Researcher: A phenylalanine, next to a proline in a loop, stands out at the site on our target, the 50S ribosomal protein L30e from an Altiarchaeales archaeon. The binder is a 92-residue minibinder.

Target: MKKVRDEIASIVKTGKIVIGSKRVKKALLSGNIKFAIISRNCPNEIKEDIIYYSALSKIPYKIVDEDANDLGSICGKPFSISVIGVVDTENSEIFKGMRNGKN

Starting binder: SELEGLSPEEIKEEKKKVREEIRKDYEEKFKSKEVREKLDLILSGDVTLSEIEAAEEYMMENAEEFRQLDIESQEKLYNVIQDLKEELEAQQ

Here is the predicted structure of the unmutated complex.
Amino acid sequence: MKKVRDEIASIVKTGKIVIGSKRVKKALLSGNIKFAIISRNCPNEIKEDIIYYSALSKIPYKIVDEDANDLGSICGKPFSISVIGVVDTENSEIFKGMRNGKN
Amino acid sequence: SELEGLSPEEIKEEKKKVREEIRKDYEEKFKSKEVREKLDLILSGDVTLSEIEAAEEYMMENAEEFRQLDIESQEKLYNVIQDLKEELEAQQ
């Protein structure tokens, strides 16, 4: 079974991602991402904001098992990253799980 | 949304508050003078794009240390860095 971590790393290699809750919120409102990834330990206030903007934009999100340190490492950043926006979802197994409006 | 509807002066004061919150977090945690100086430079906002890029490279090489910050501080610091880069790239 392919892990979500491996799929996120693959997407990051394409460079078609948006990093950080502030930039992801902006991208949700403008329709510039296809789905949002939220870390397991994302602070509640940030998580609720992203979920709210996902609902407004009708762009799906998924809360993953990886914590913010894991996502930071996967993205090649020295920071914990709580939220990632994915610009291109072609052939994404994460996207397949989100097709039915479930996260 | 935190900055929505604020005057320019209120936005400036809010940014100062955010930067001070980040500074408080790292001053106790980081012993290296070099790490603190690089963060202080970034948080001053008086930096060149080249200095930001050099600081980012340094942080990549020392990521374990920077991940000692609170998760919210790390997100705020990332946002400060990206905002500065956008401002500087908009200049010619």

Modeller: The structures are computed, and so is every effect on binding, so nothing here is a measurement. The starting binder has no reliable placement on the target. Each variant is compared with the reference, meaning the best design so far.

Researcher: What does E75R do in the binder's fifth helix?

Modeller: It is predicted to weaken binding. A negative side chain becomes a longer, positive one, but neither version docks convincingly, so no contact explains the loss. The edit is dropped.

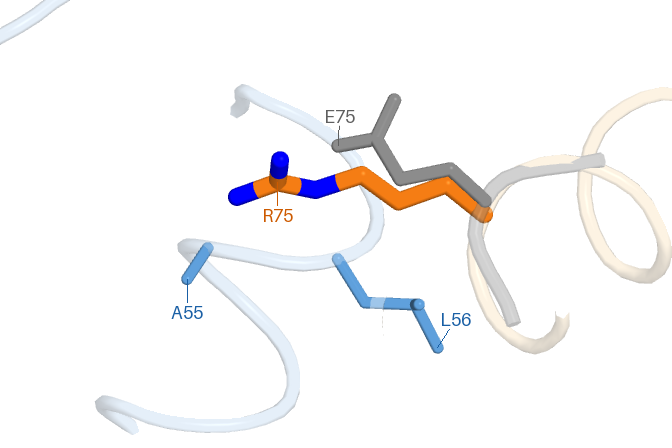
E75R near target Ala55 and Leu56, with the old binder laid onto the new pose, the old side chain gray, the new one orange and target residues blue. Dashes in these pictures mark polar contacts in a single prediction; the text counts only contacts that most of the models share.

Researcher: And M59N/E75W/I81T, in the third and fifth helices?

Modeller: The modelled interface deteriorates, and the reference stays. Two hydrophobic side chains turn polar, while Glu75 gives way to a bulky aromatic. With the pose still uncertain, the blame cannot be divided among them.

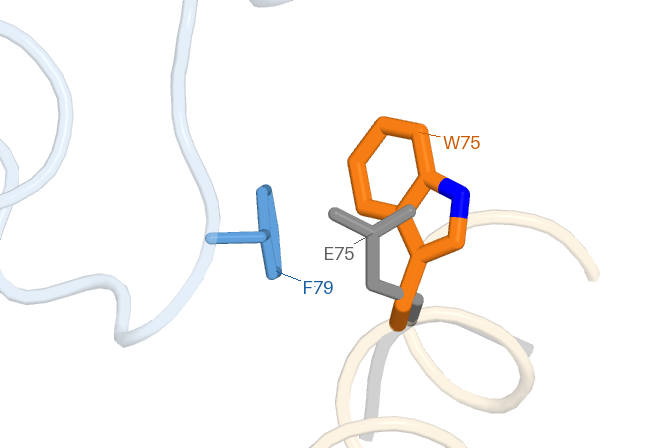
E75W with target Phe79, the old binder laid onto the new pose.

Researcher: What about D70S, in the loop before the fifth helix?

Modeller: Predicted binding is about the same. The edit removes a negative charge, and the serine finds no lasting partner on the target. Asp70 stays.

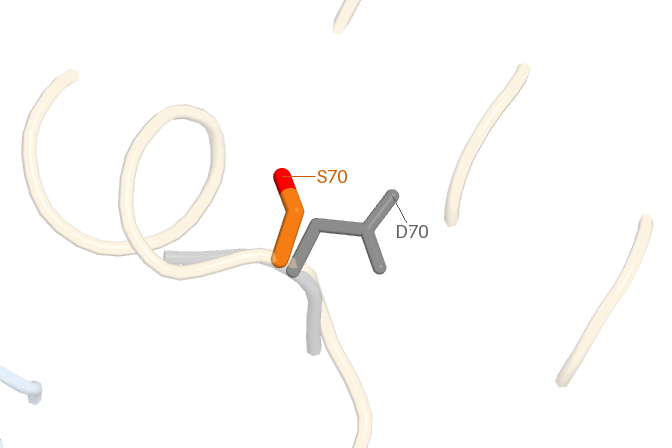
D70S, with no target residue close enough to draw.

Researcher: How does S1E fare, at the binder's N-terminus?

Modeller: Expected affinity hardly moves, so it is not adopted. The new glutamate makes no consistent contact with the target, which may be why its charge matters so little.

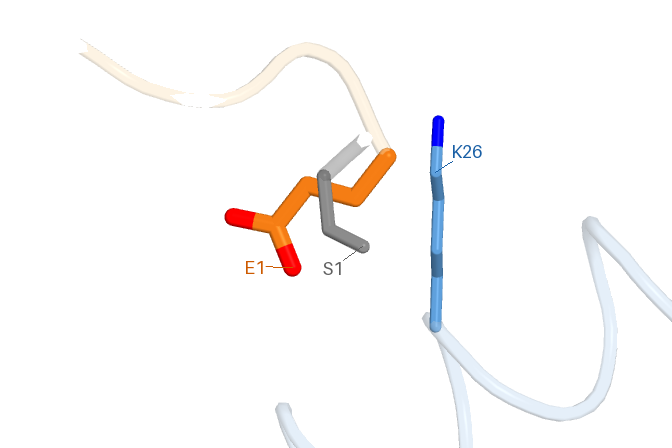
S1E with target Lys26, the old binder laid onto the new pose.

Researcher: R67K exchanges one basic residue for another in the fourth helix. What happens?

Modeller: The prediction is essentially unchanged, and Arg67 remains. Lysine keeps the charge but has fewer hydrogen-bond donors. Neither pose is dependable enough to show whether that difference counts.

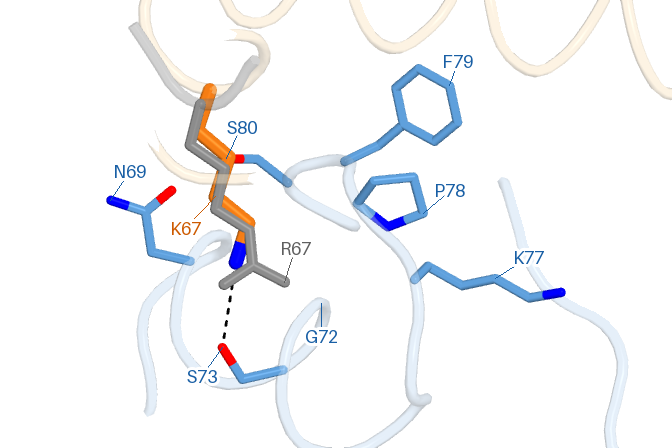
R67K with target residues including Asn69, Lys77, Pro78 and Phe79.

Researcher: And N79K, in the binder's fifth helix?

Modeller: That variant is less likely to bind, by the model, and is set aside. A neutral amide becomes a positive charge, which would be unwelcome near any basic target residue. Repulsion is only a guess while the placement is unsettled.

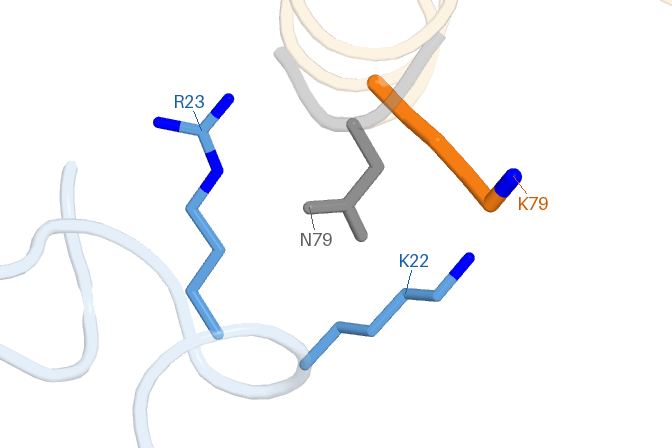
N79K with target Lys22 and Arg23.

Researcher: What comes of R67A/Y78W/I81L, across the fourth and fifth helices?

Modeller: Together they are predicted to impair binding. They strip away the arginine's polar group, enlarge an aromatic ring and move a hydrophobic branch. No trustworthy pose tells us which change matters, and none is kept.

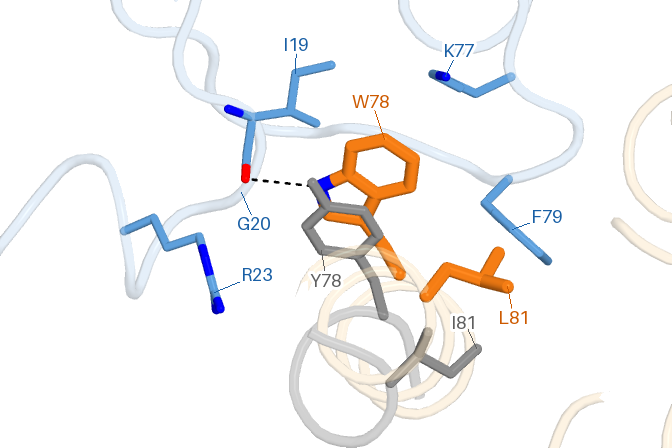
Y78W/I81L with target residues including Ile19, Lys77 and Phe79.

Researcher: How about E72Q/E75I/L77N, all in the fifth helix?

Modeller: The combination is expected to reduce affinity. The helix loses two negative charges and trades a leucine for a polar amide. The docking remains too doubtful to single out a cause, and the starting design is still the reference.

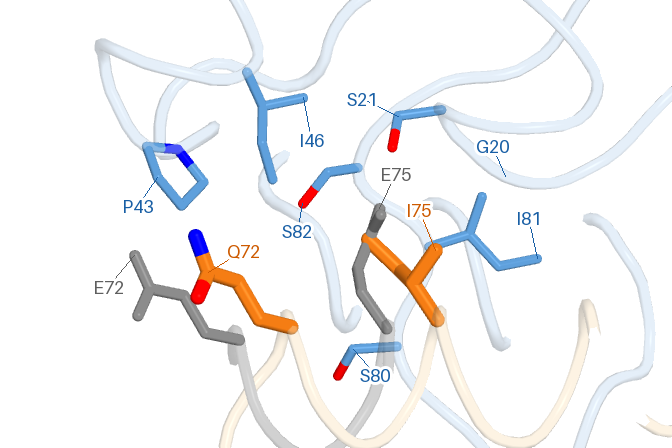
E72Q/E75I with target residues including Ser21, Pro43 and Ile46.

Researcher: And D83N, further along that helix?

Modeller: It is predicted to weaken binding, so Asp83 stays. Asparagine is nearly the same size as aspartate but neutral. That suggests the charge is useful here, although neither pose is firm enough to identify a partner.

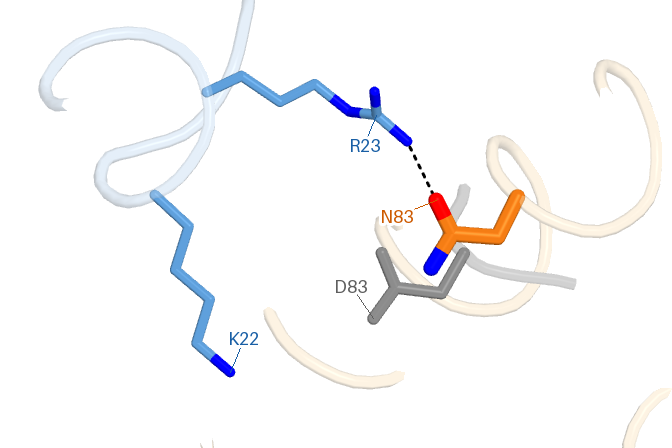
D83N with target Lys22 and Arg23.

Researcher: What does E75D do?

Modeller: The modelled interface improves, and this becomes the reference. With Glu75 the binder had no definite position. Now its Asp75 hydrogen-bonds to both the side chain and backbone of target Ser21 and rests against Ile46.

The charge is unchanged, so the likely difference is reach: a carboxylate one methylene closer to the helix seems to fit this spot. Arginine, tryptophan and isoleucine offer no such group, though only arginine was tried alone.

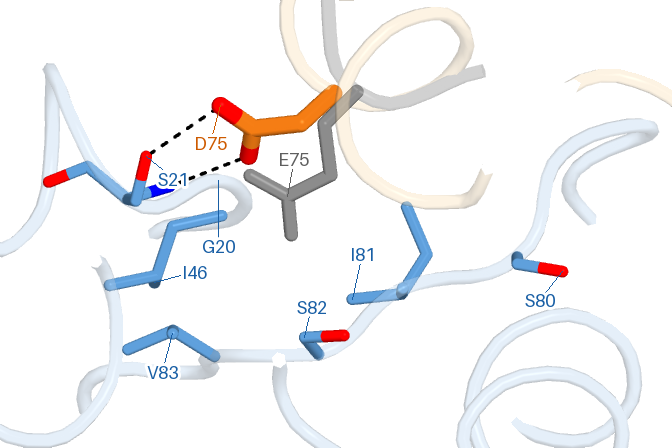
E75D with target residues including Gly20, Ser21 and Ile46.

Researcher: What about E2A, near the binder's N-terminus?

Modeller: It makes little difference to predicted binding. Glu2 only grazes target Tyr53, and alanine gives up even that. The contact appears dispensable, and the reference stands.

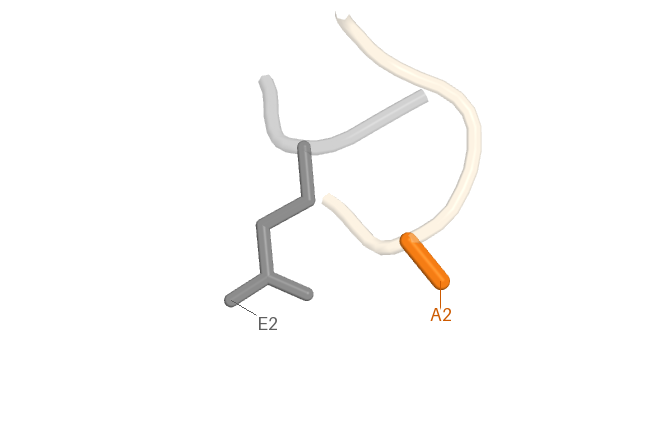
E2A, with the old binder laid onto the new pose and no target residue close enough to draw.

Researcher: How does N79D fare?

Modeller: It is predicted to strengthen binding and is carried forward. The binder's Asn79 lies against target Lys22. Aspartate, with almost the same shape, keeps that contact and adds salt bridges to Lys22 and Arg23. Charge complementarity would explain both this gain and the earlier loss with lysine at this position.

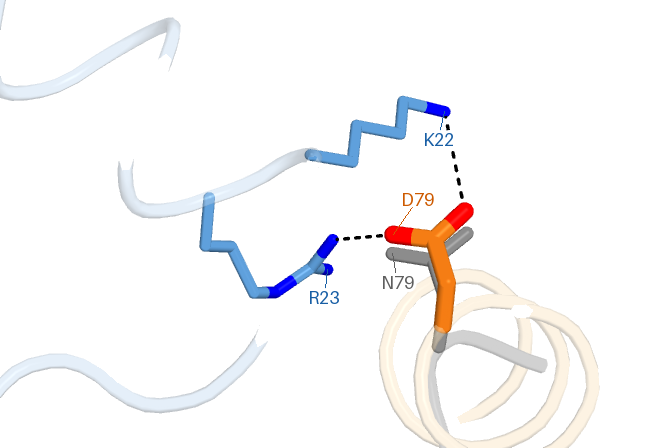
N79D with target Lys22 and Arg23.

Researcher: And A63K, in the fourth helix?

Modeller: This edit is expected to enhance affinity, and it joins the reference. Both the alanine and the lysine lean on target Pro78. Lysine's long hydrocarbon stem might cover the proline ring better, but no new partner appears, so the contacts leave the reason open.

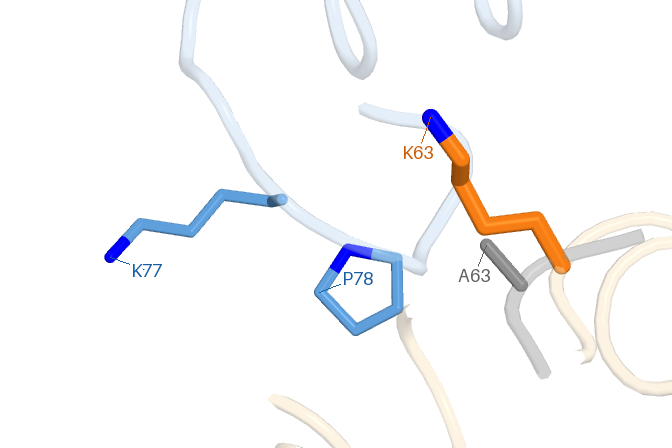
A63K with target Lys77 and Pro78.

Researcher: What happens with S32D/E61N/E72S?

Modeller: The variant is more likely to bind, by the model, and all three edits are retained. Binder positions 32, in a loop, and 61, in the third helix, have no persistent target contact before or after. In the fifth helix, Glu72 sits against target Pro43, whereas the smaller serine just brushes Pro43 and Ile46. Less bulk or charge may suit those nonpolar neighbours, but no edit is isolated, so none can take the credit.

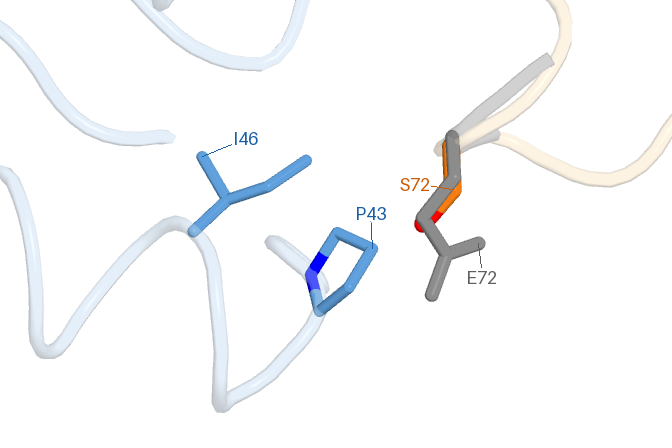
E72S with target Pro43 and Ile46.

Researcher: What about L77Q, in the fifth helix?

Modeller: The modelled interface deteriorates sharply, and Leu77 is kept. The binder's leucine nestles against target Phe79. Glutamine still reaches the ring, but its polar amide is probably a poor replacement for a hydrophobic tip. The salt bridge from binder Asp79 to target Lys22 also disappears, suggesting that the disturbance spreads along the helix.

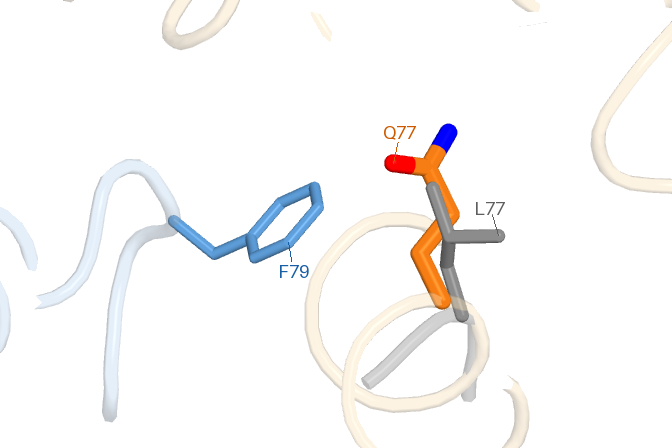
L77Q with target Phe79.

Researcher: And E28K/V47Y/E57K, in the first helix, a loop and the third helix?

Modeller: They are predicted to impair binding severely and are discarded. None of these positions holds a regular target contact in either form, yet binder Arg67 loses its packing against target Asn69. Two charge reversals and a larger loop residue could alter the binder's fold or its electrostatic fit to the target. Direct contacts do not account for so large a loss.

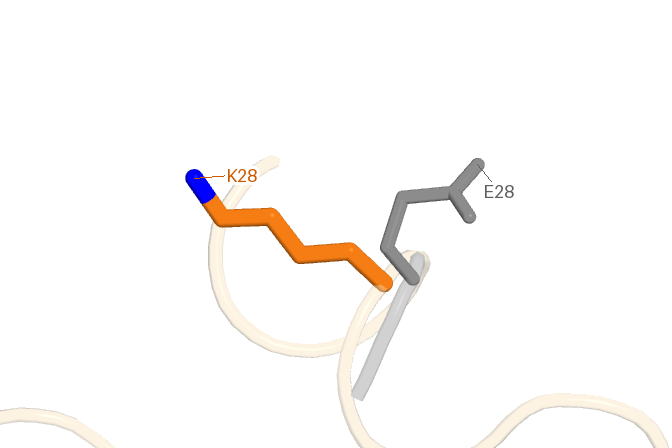
E28K, with no target residue close enough to draw.

Researcher: Which design comes out best overall?

Modeller: The one carrying S32D/E61N/A63K/E72S/E75D/N79D. It is predicted to bind far better than the start, and its modelled interface is confident.

Final binder: SELEGLSPEEIKEEKKKVREEIRKDYEEKFKDKEVREKLDLILSGDVTLSEIEAAEEYMMNNKEEFRQLDISSQDKLYDVIQDLKEELEAQQ

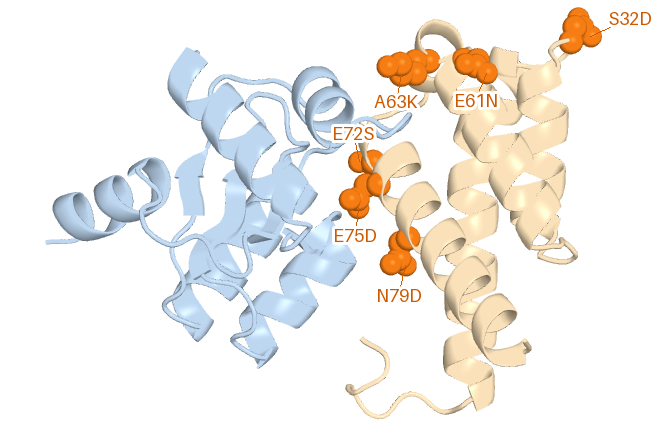
The whole final complex, with the target pale blue, the binder pale orange and side chains that differ from the start as orange spheres.

Researcher: So what does this target want from a binder?

Modeller: The predictions favor hydrophobic cover for the target's Pro78 and Phe79. Binder Met59, Met60, Lys63 and Phe66 gather around the proline, while Phe66, Leu77, Tyr78 and Ile81 meet the phenylalanine. Nearby, binder Ile71 contacts target Pro43 and Ala68.

Hydrogen bonds flank that patch. Binder Arg67 bonds to the backbone of target Asn69, Lys77, Pro78 and Phe79, and binder Gln74 to target Ser80, though no variant shows either side chain to be essential. At binder position 75, the model prefers a short aspartate facing target Ser21.

The target's Lys22 and Arg23 call for acidic partners. Binder Asp79 pairs with both, while Asp83 and Glu86 pair with Arg23, which would explain the cost of D83N.

The predictions argue against a positive charge at binder position 75 or 79, neutralizing Asp83, and a polar replacement for Leu77. They also favor caution with clusters of edits away from the interface, which can weaken modelled binding without touching the target.